Mutating a nanobody against a bacterial DUF4864 protein

The target is a bacterial DUF4864 domain-containing protein, possibly just one domain of it.

Target sequence: MPTSSDSLPAPSPDWSPEDVVRLQVDALGDNDAPHADAGIEAAFRFASPANKRATGPLERFRLLFETEAYGPMLDHDGARYSAVQQTDTQARMGVMLSTESGSVGYVFRLSKQTQAPYQDCWMTDGVRRVPVSSISA

Starting nanobody, numbered sequentially like the target: EVQLVESGGGLVQPGGSLRLSCAASGYTLSDIIFGWYRQAPGKGREFVAAITYRGSTGYADSVKGRFTISRDNSKNTVYLQMNSLRAEDTAVYYCAAQDFDLFGPSYWGQGTQVTVSS

Structure prediction before any mutation:
Amino acid sequence: MPTSSDSLPAPSPDWSPEDVVRLQVDALGDNDAPHADAGIEAAFRFASPANKRATGPLERFRLLFETEAYGPMLDHDGARYSAVQQTDTQARMGVMLSTESGSVGYVFRLSKQTQAPYQDCWMTDGVRRVPVSSISA
Amino acid sequence: EVQLVESGGGLVQPGGSLRLSCAASGYTLSDIIFGWYRQAPGKGREFVAAITYRGSTGYADSVKGRFTISRDNSKNTVYLQMNSLRAEDTAVYYCAAQDFDLFGPSYWGQGTQVTVSS
């Protein structure tokens, strides 16, 4: 039984869309705790089934964070968040990260899952890099 | 606009080897992740392997140890060396590229057929 996966956050019907975004961003900000790439693993756990099919498996998902677009999410110096905009089943939330090279912005898109095993869990459908001016503090 | 052209498919006996090539053009960015996907008849497209510009790689469990992805940046070409081929590797193999989204590949080649005859 792998013990490292028991300490990482995982989808739950009890998490709001804002919780899901904050948990991922916090985990990516301390990417190698408790183990190497634990933050990336946590983010992948919150990826919706559709997102997992497009970006997965985990070994492929990890490579996205070696790009200039998404590398800044790892071990960032802090985050600020927009208000969440949501319906009963869809949500969007902006994130502004502080990094050594300046501020970078992202928009998370999420949906509430309707099928097992994630019924009623909010999960990430995608993350797009956006200009920081698009995100209100 | 990224354009991708696959070659090197064909018919091979079980246990044999093939090398697929993907010529890529129309990109100027170092952020592109290249990959190989495959689709067997009546099935969905599945991930095989991916490689970053800097050479980091990832593989599907079903091909680990048998397939190797590589790239030659001077030729803008991505390769898939397929060894120890099995009948279940029979599929159309697609080269794919992704350039800045966490939504999966944005560009696809036309595909090249690999057939492993029993």
């Amino acid at each position: 039984m792998p013990t490292s996966s028991d300490s990482l956050p995982a989808p739950s019907p009890d998490w709001s869309p804002e919780d899901v975004v904050r948990l991922q961003v916090d985990a990516l900000g301390d990417n190698d705790a408790p183990h190497a790439d634990a933050g990336i693993e946590a983010a992948f756990r919150f990826a919706s089934p559709a997102n997992k099919r497009a970006t997965g498996p985990l070994e492929r998902f990890r490579l996205l964070f070696e790009t200039e677009a998404y590398g800044p999410m790892l071990d960032h110096d802090g985050a600020r968040y927009s208000a969440v905009q949501q319906t009963d089943t869809q949500a969007r939330m902006g994130v502004m990260l502080s990094t050594e090279s300046g501020s970078v912005g992202y928009v998370f898109r999420l949906s509430k899952q309707t099928q097992a095993p994630y019924q009623d869990c909010w999960m990430t459908d995608g993350v797009r890099r956006v200009p920081v001016s698009s995100i209100s503090a | 606009e990224v354009q991708l052209v696959e070659s090197g498919g064909g018919l091979v006996q079980p246990g044999g080897s093939l090398r697929l090539s993907c010529a890529a053009s129309g990109y100027t960015l170092s952020d592109i992740i290249f990959g190989w996907y495959r689709q067997a008849p009546g099935k969905g497209r599945e991930f095989v392997a991916a490689i970053t510009y800097r050479g980091s790689t990832g593989y599907a469990d079903s091909v680990k140890g048998r397939f190797t992805i590589s790239r030659d940046n001077s030729k803008n070409t991505v390769y898939l060396q397929m060894n120890s081929l099995r009948a279940e590797d029979t599929a159309v193999y697609y080269c794919a590229a992704q350039d800045f989204d966490l939504f999966g590949p944005s560009y696809w080649g036309q595909g090249t057929q690999v057939t492993v005859s029993s």

All structures and binding outcomes here are computational predictions, not measurements.

The first candidate carries G58S and L102G, which are predicted to make the binder worse at holding the target. In CDR3, Leu102 rests against the target's Leu64, Tyr70 and Val127, whereas glycine only grazes Tyr70 and Arg128. The binder's Phe103 takes up those hydrophobic contacts, and Ser58 in CDR2 meets the target's Glu59 and Arg60, but these gains apparently fall short. The starting design remains the current lead.

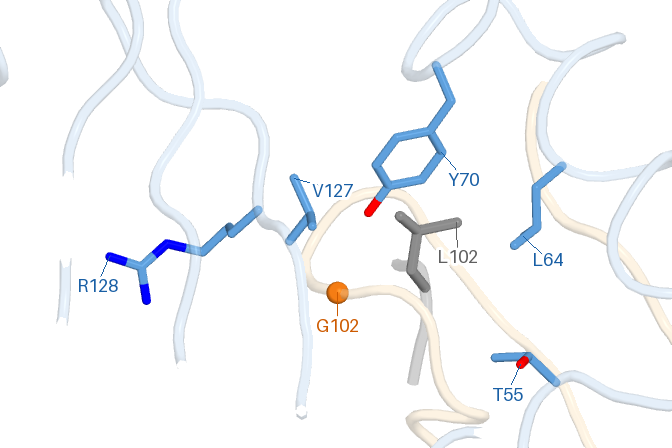
L102G near the target's Leu64, Tyr70 and Val127, with the old side chain gray, the new one orange and target residues blue. Here and below, any dashes link polar atoms that lie close in one sampled model; the description keeps to bonds found in a majority of the models.

With T28I and L102F, predicted binding improves over the current lead. Phe102 keeps the leucine's partners and also reaches the target's Phe61, Phe65 and Gly126. An aromatic ring suits such a hydrophobic patch, and since position 28 in CDR1 makes no lasting contact either way, L102F is the likelier cause. Both mutations are kept.

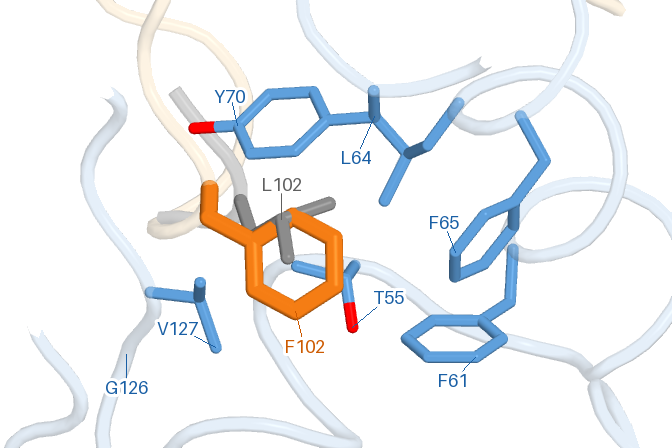
L102F with the target's Phe61, Leu64, Phe65, Tyr70 and Val127.

Adding S30R, Q98M and P105K likely gives a far poorer binder than the current lead. In CDR3, Gln98 gives up a hydrogen bond to the target's Arg60 for methionine packing, and Lys105 loses the proline's contact with that same arginine. Arg30 in CDR1 finds no partner. Removing a polar bond while adding positive charge near Arg60 may be the problem. All are discarded.

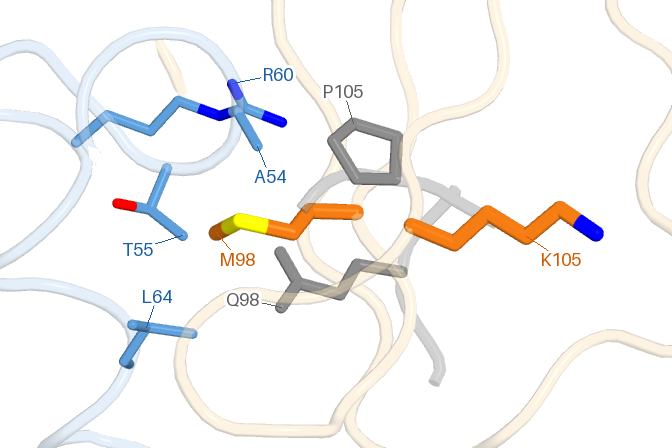
Q98M and P105K with the target's Thr55, Arg60 and Leu64.

Predicted binding after S30R, Q98M and F103P is much weaker. Arg30 now forms a salt bridge with the target's Glu68, and Met98 lies against Thr55, Arg60 and Leu64. However, the hydrogen bond from position 98 is gone again, the binder's Pro105 leaves Arg60, and proline retains little of Phe103's contact with the target's Arg109, Asp125 and Gly126. Any of these losses could matter, and the current lead stands.

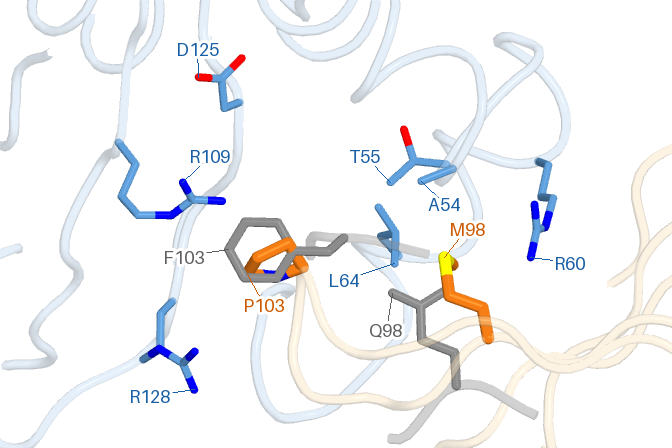
F103P and Q98M with the target's Arg60, Leu64, Arg109 and Asp125.

Here D101S and F103P raise predicted binding and enter the current lead. Asp101 only brushes the target's Tyr70, and serine has no stable contact. Pro103 replaces the phenylalanine's packing with light touches around the target's Ala54, Arg109 and Asp125. The contacts do not explain the gain, though proline may favor a useful CDR3 shape.

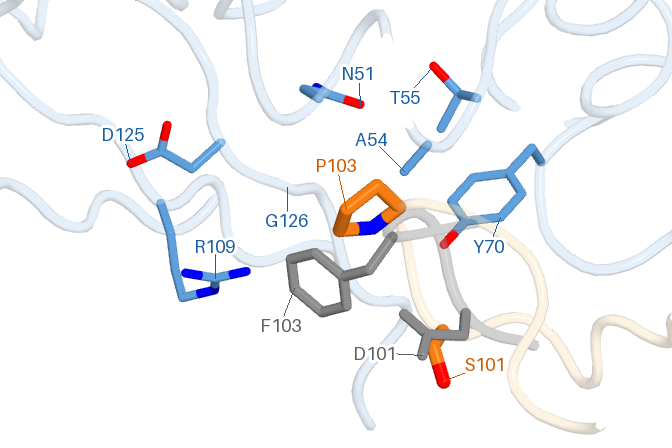
F103P and D101S with the target's Ala54, Tyr70, Arg109 and Asp125.

The modelled grip of the I33L, T52I and S101L variant loosens sharply. In CDR1, Ile33 sits against the target's Leu63, Leu64 and Thr67, while leucine shifts to Arg60 and Leu63. In CDR2, position 52 moves from the target's Leu63 to Glu66, a poor partner for isoleucine, and Leu101 scarcely reaches the target's Arg128. Shape seems to matter along this helix as well as hydrophobicity. None is kept.

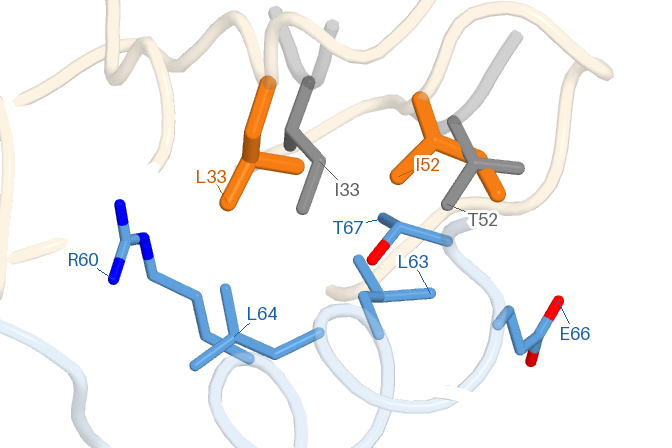
I33L and T52I with the target's Arg60, Leu63, Leu64, Glu66 and Thr67.

According to the prediction, Y59H and F102V make the binder far worse at holding the target. The binder's position 59 skims the target's Glu59 with either side chain. In the current lead's model, Phe102 no longer has a consistent contact, and valine has none either, so contacts leave the drop unexplained. Both mutations are rejected.

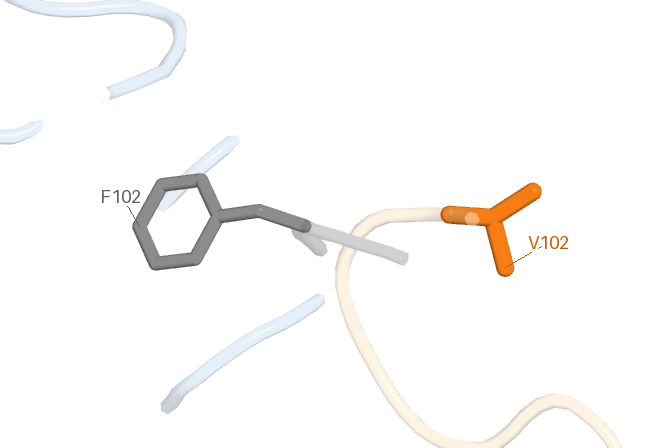
F102V, with the old binder laid onto the new pose and no target residue close enough to draw.

For T52L, F102Y and P105W, predicted binding deteriorates greatly, and the current lead is unchanged. No reliable pose emerges, so the new contacts are unknown. Thr52 and Pro105 sit against the target's Leu63 and Arg60 respectively, where larger side chains may not fit. The effect of the added hydroxyl at 102 cannot be separated out.

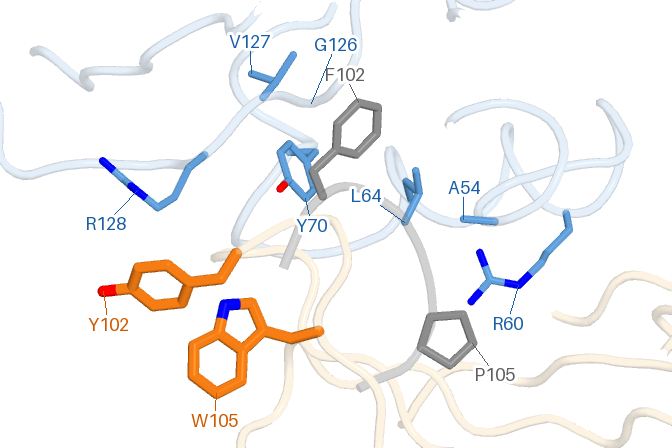
F102Y and P105W, laid onto the earlier design's pose, with the target's Arg60, Leu64, Tyr70 and Val127.

I33H, T52W and G58I likely yield a much poorer binder, again one that cannot be placed with confidence. All three original residues lie at or near the target's Leu63. A polar histidine and two bulkier neighbors could plausibly spoil that close hydrophobic fit. These mutations are dropped.

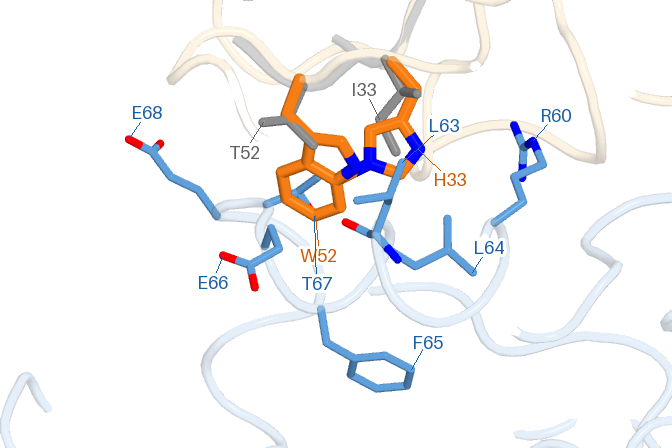
I33H and T52W, laid onto the earlier design's pose, with the target's Leu63, Leu64 and Thr67.

Binding after S30R, S56A and F100A is predicted to be stronger. Arg30 pairs with the target's Glu68, perhaps offsetting the repulsion between that glutamate and the binder's Asp31. Ala56 in CDR2 settles against the target's Glu66, which serine only grazes. In CDR3, Ala100 keeps the target's Thr67 but gives up Ala69 and Tyr70, so the large ring appears dispensable. The three share the credit and join the current lead.

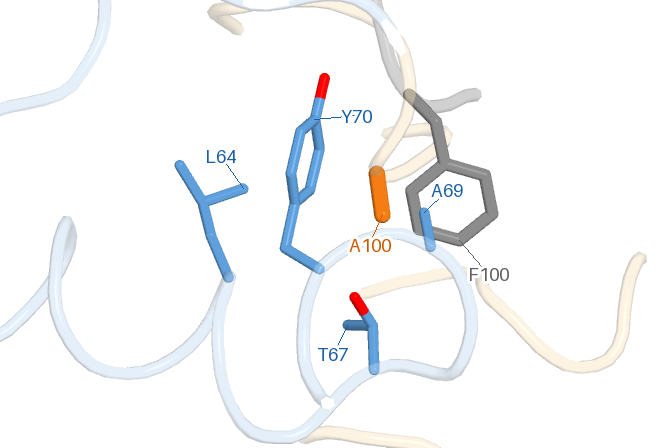
F100A with the target's Thr67, Ala69 and Tyr70.

Here D31E, I33D and G104Y lower predicted binding steeply, leaving no trustworthy pose. Asp31 hydrogen-bonds to the backbone of the target's Glu68 and Ala69, a geometry that a longer side chain may miss. I33D puts a charge where isoleucine meets the target's Thr67, and G104Y adds bulk near its Ala54 and Arg60. The current lead stays.

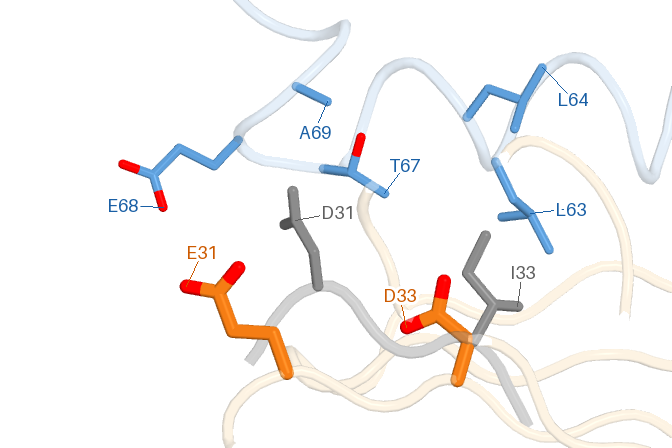
D31E and I33D with the target's Leu63, Thr67, Glu68 and Ala69.

With A50Y, T57M and G58V, the predicted grip loosens severely, and the model settles on no dependable arrangement. The original CDR2 residues each lightly touch the target's Leu63, and every replacement is larger. Crowding is a reasonable guess, since a light contact need not mean spare room. Nothing carries forward.

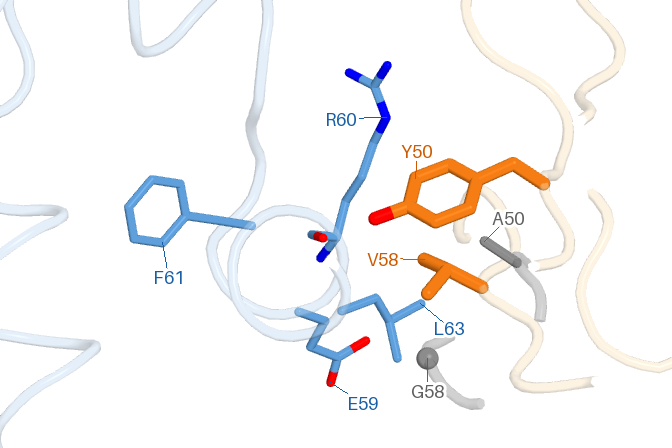
A50Y and G58V with the target's Glu59, Arg60 and Leu63.

A56L and P103L are predicted to make the binder much worse at holding the target. Leu56 keeps the target's Glu66 and adds Leu63. In the current lead, however, Pro103 rests on the target's Ala54 and its backbone hydrogen-bonds to Arg60, while leucine loses that bond and hardly meets Ala54. A change in loop shape may outweigh the extra packing, and both are set aside.

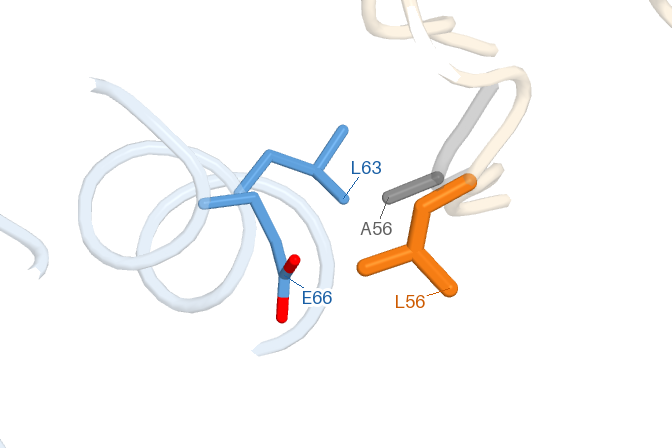
A56L with the target's Leu63 and Glu66.

With Q98M, P105K and S106D, predicted binding improves, and this candidate becomes the current lead. Met98 lies against the target's Arg60 and Leu64, Lys105 has no stable partner, and Asp106 forms a salt bridge with Arg60 where serine made no lasting contact. The binder's Lys64 loses its salt bridge to the target's Glu59. Q98M fared badly in earlier combinations, so the aspartate may replace the polar partner that Arg60 loses with Gln98. Other positions have changed since then, which leaves this an inference.

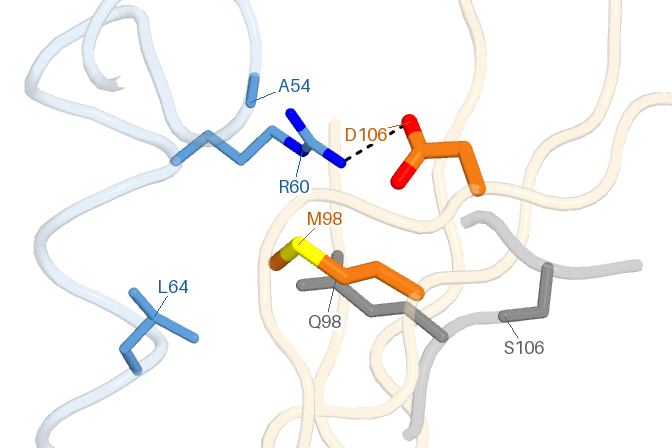
Q98M and S106D with the target's Ala54, Arg60 and Leu64.

I51R and A100Q likely make a far poorer binder than the current lead. Position 51 in CDR2 still just brushes the target's Leu63, and position 100 still rests on its Thr67, so the contacts offer no explanation. Position 51 usually faces the nanobody core, which arginine could disturb. Neither mutation is retained.

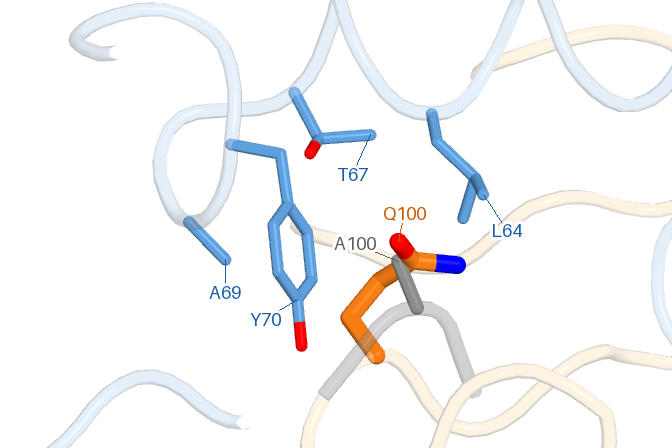
A100Q with the target's Leu64, Thr67, Ala69 and Tyr70.

Predicted binding after R30E, G58P and Y59Q is far weaker. Reversing the charge at position 30 removes the salt bridge to the target's Glu68. Pro58 gains contact with the target's Leu63 but may distort CDR2, since the binder's Ala56 loses Glu66. Gln59, like the tyrosine, only skims the target's Glu59. The current lead holds.

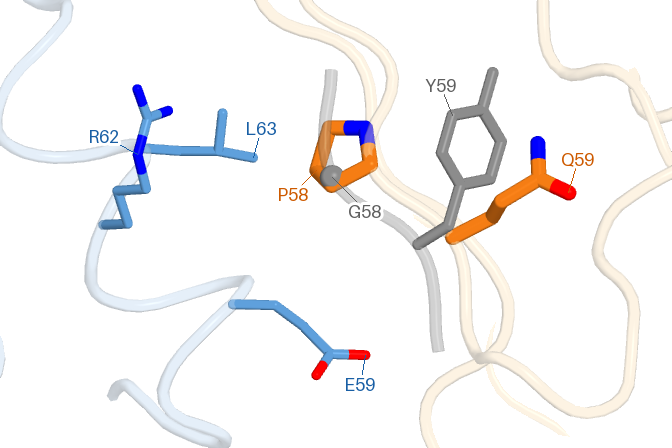
G58P and Y59Q with the target's Glu59, Arg62 and Leu63.

The best design overall is therefore the one completed by Q98M, P105K and S106D, which also carries T28I, S30R, S56A, F100A, D101S, L102F and F103P. It is predicted to bind far better than the start, with a confidently modelled interface.

Final sequence: EVQLVESGGGLVQPGGSLRLSCAASGYILRDIIFGWYRQAPGKGREFVAAITYRGATGYADSVKGRFTISRDNSKNTVYLQMNSLRAEDTAVYYCAAMDASFPGKDYWGQGTQVTVSS

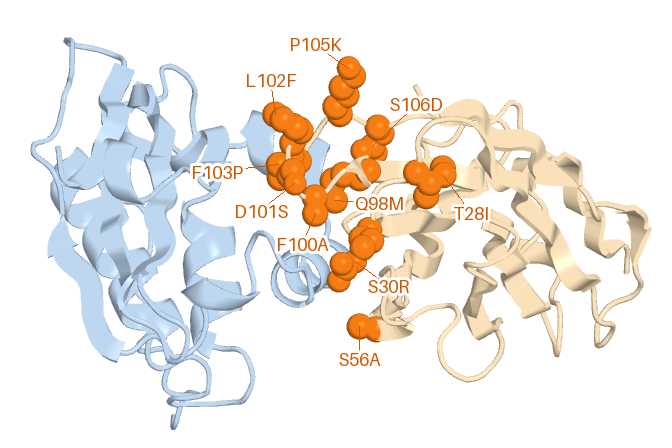
The final complex, with the target pale blue, the binder pale orange and side chains that differ from the start as orange spheres.

The predictions favor a binder that surrounds the target's Arg60 with both polar and hydrophobic partners: a salt bridge from Asp106, a hydrogen bond from framework Tyr37, and packing from Phe47 and Met98. The target's Leu63, Leu64 and Thr67 suit compact, closely fitting side chains, supplied by the binder's Ile33, Thr52 and Ala100. At the target's Glu68 and Ala69, the favored pairing is Arg30 for charge and Asp31 for backbone hydrogen bonds. In CDR3, the predictions prefer Phe102 and Pro103, which end up against the target's Arg128 and its Leu64 and Tyr70, respectively, although their contacts shift between models.

They disfavor added bulk in CDR2, replacing Ile33, shrinking position 102, a negative charge at position 30, and removing Gln98 without giving the target's Arg60 another polar partner. Every candidate combines mutations, so these preferences are firmer for the combinations than for any single residue.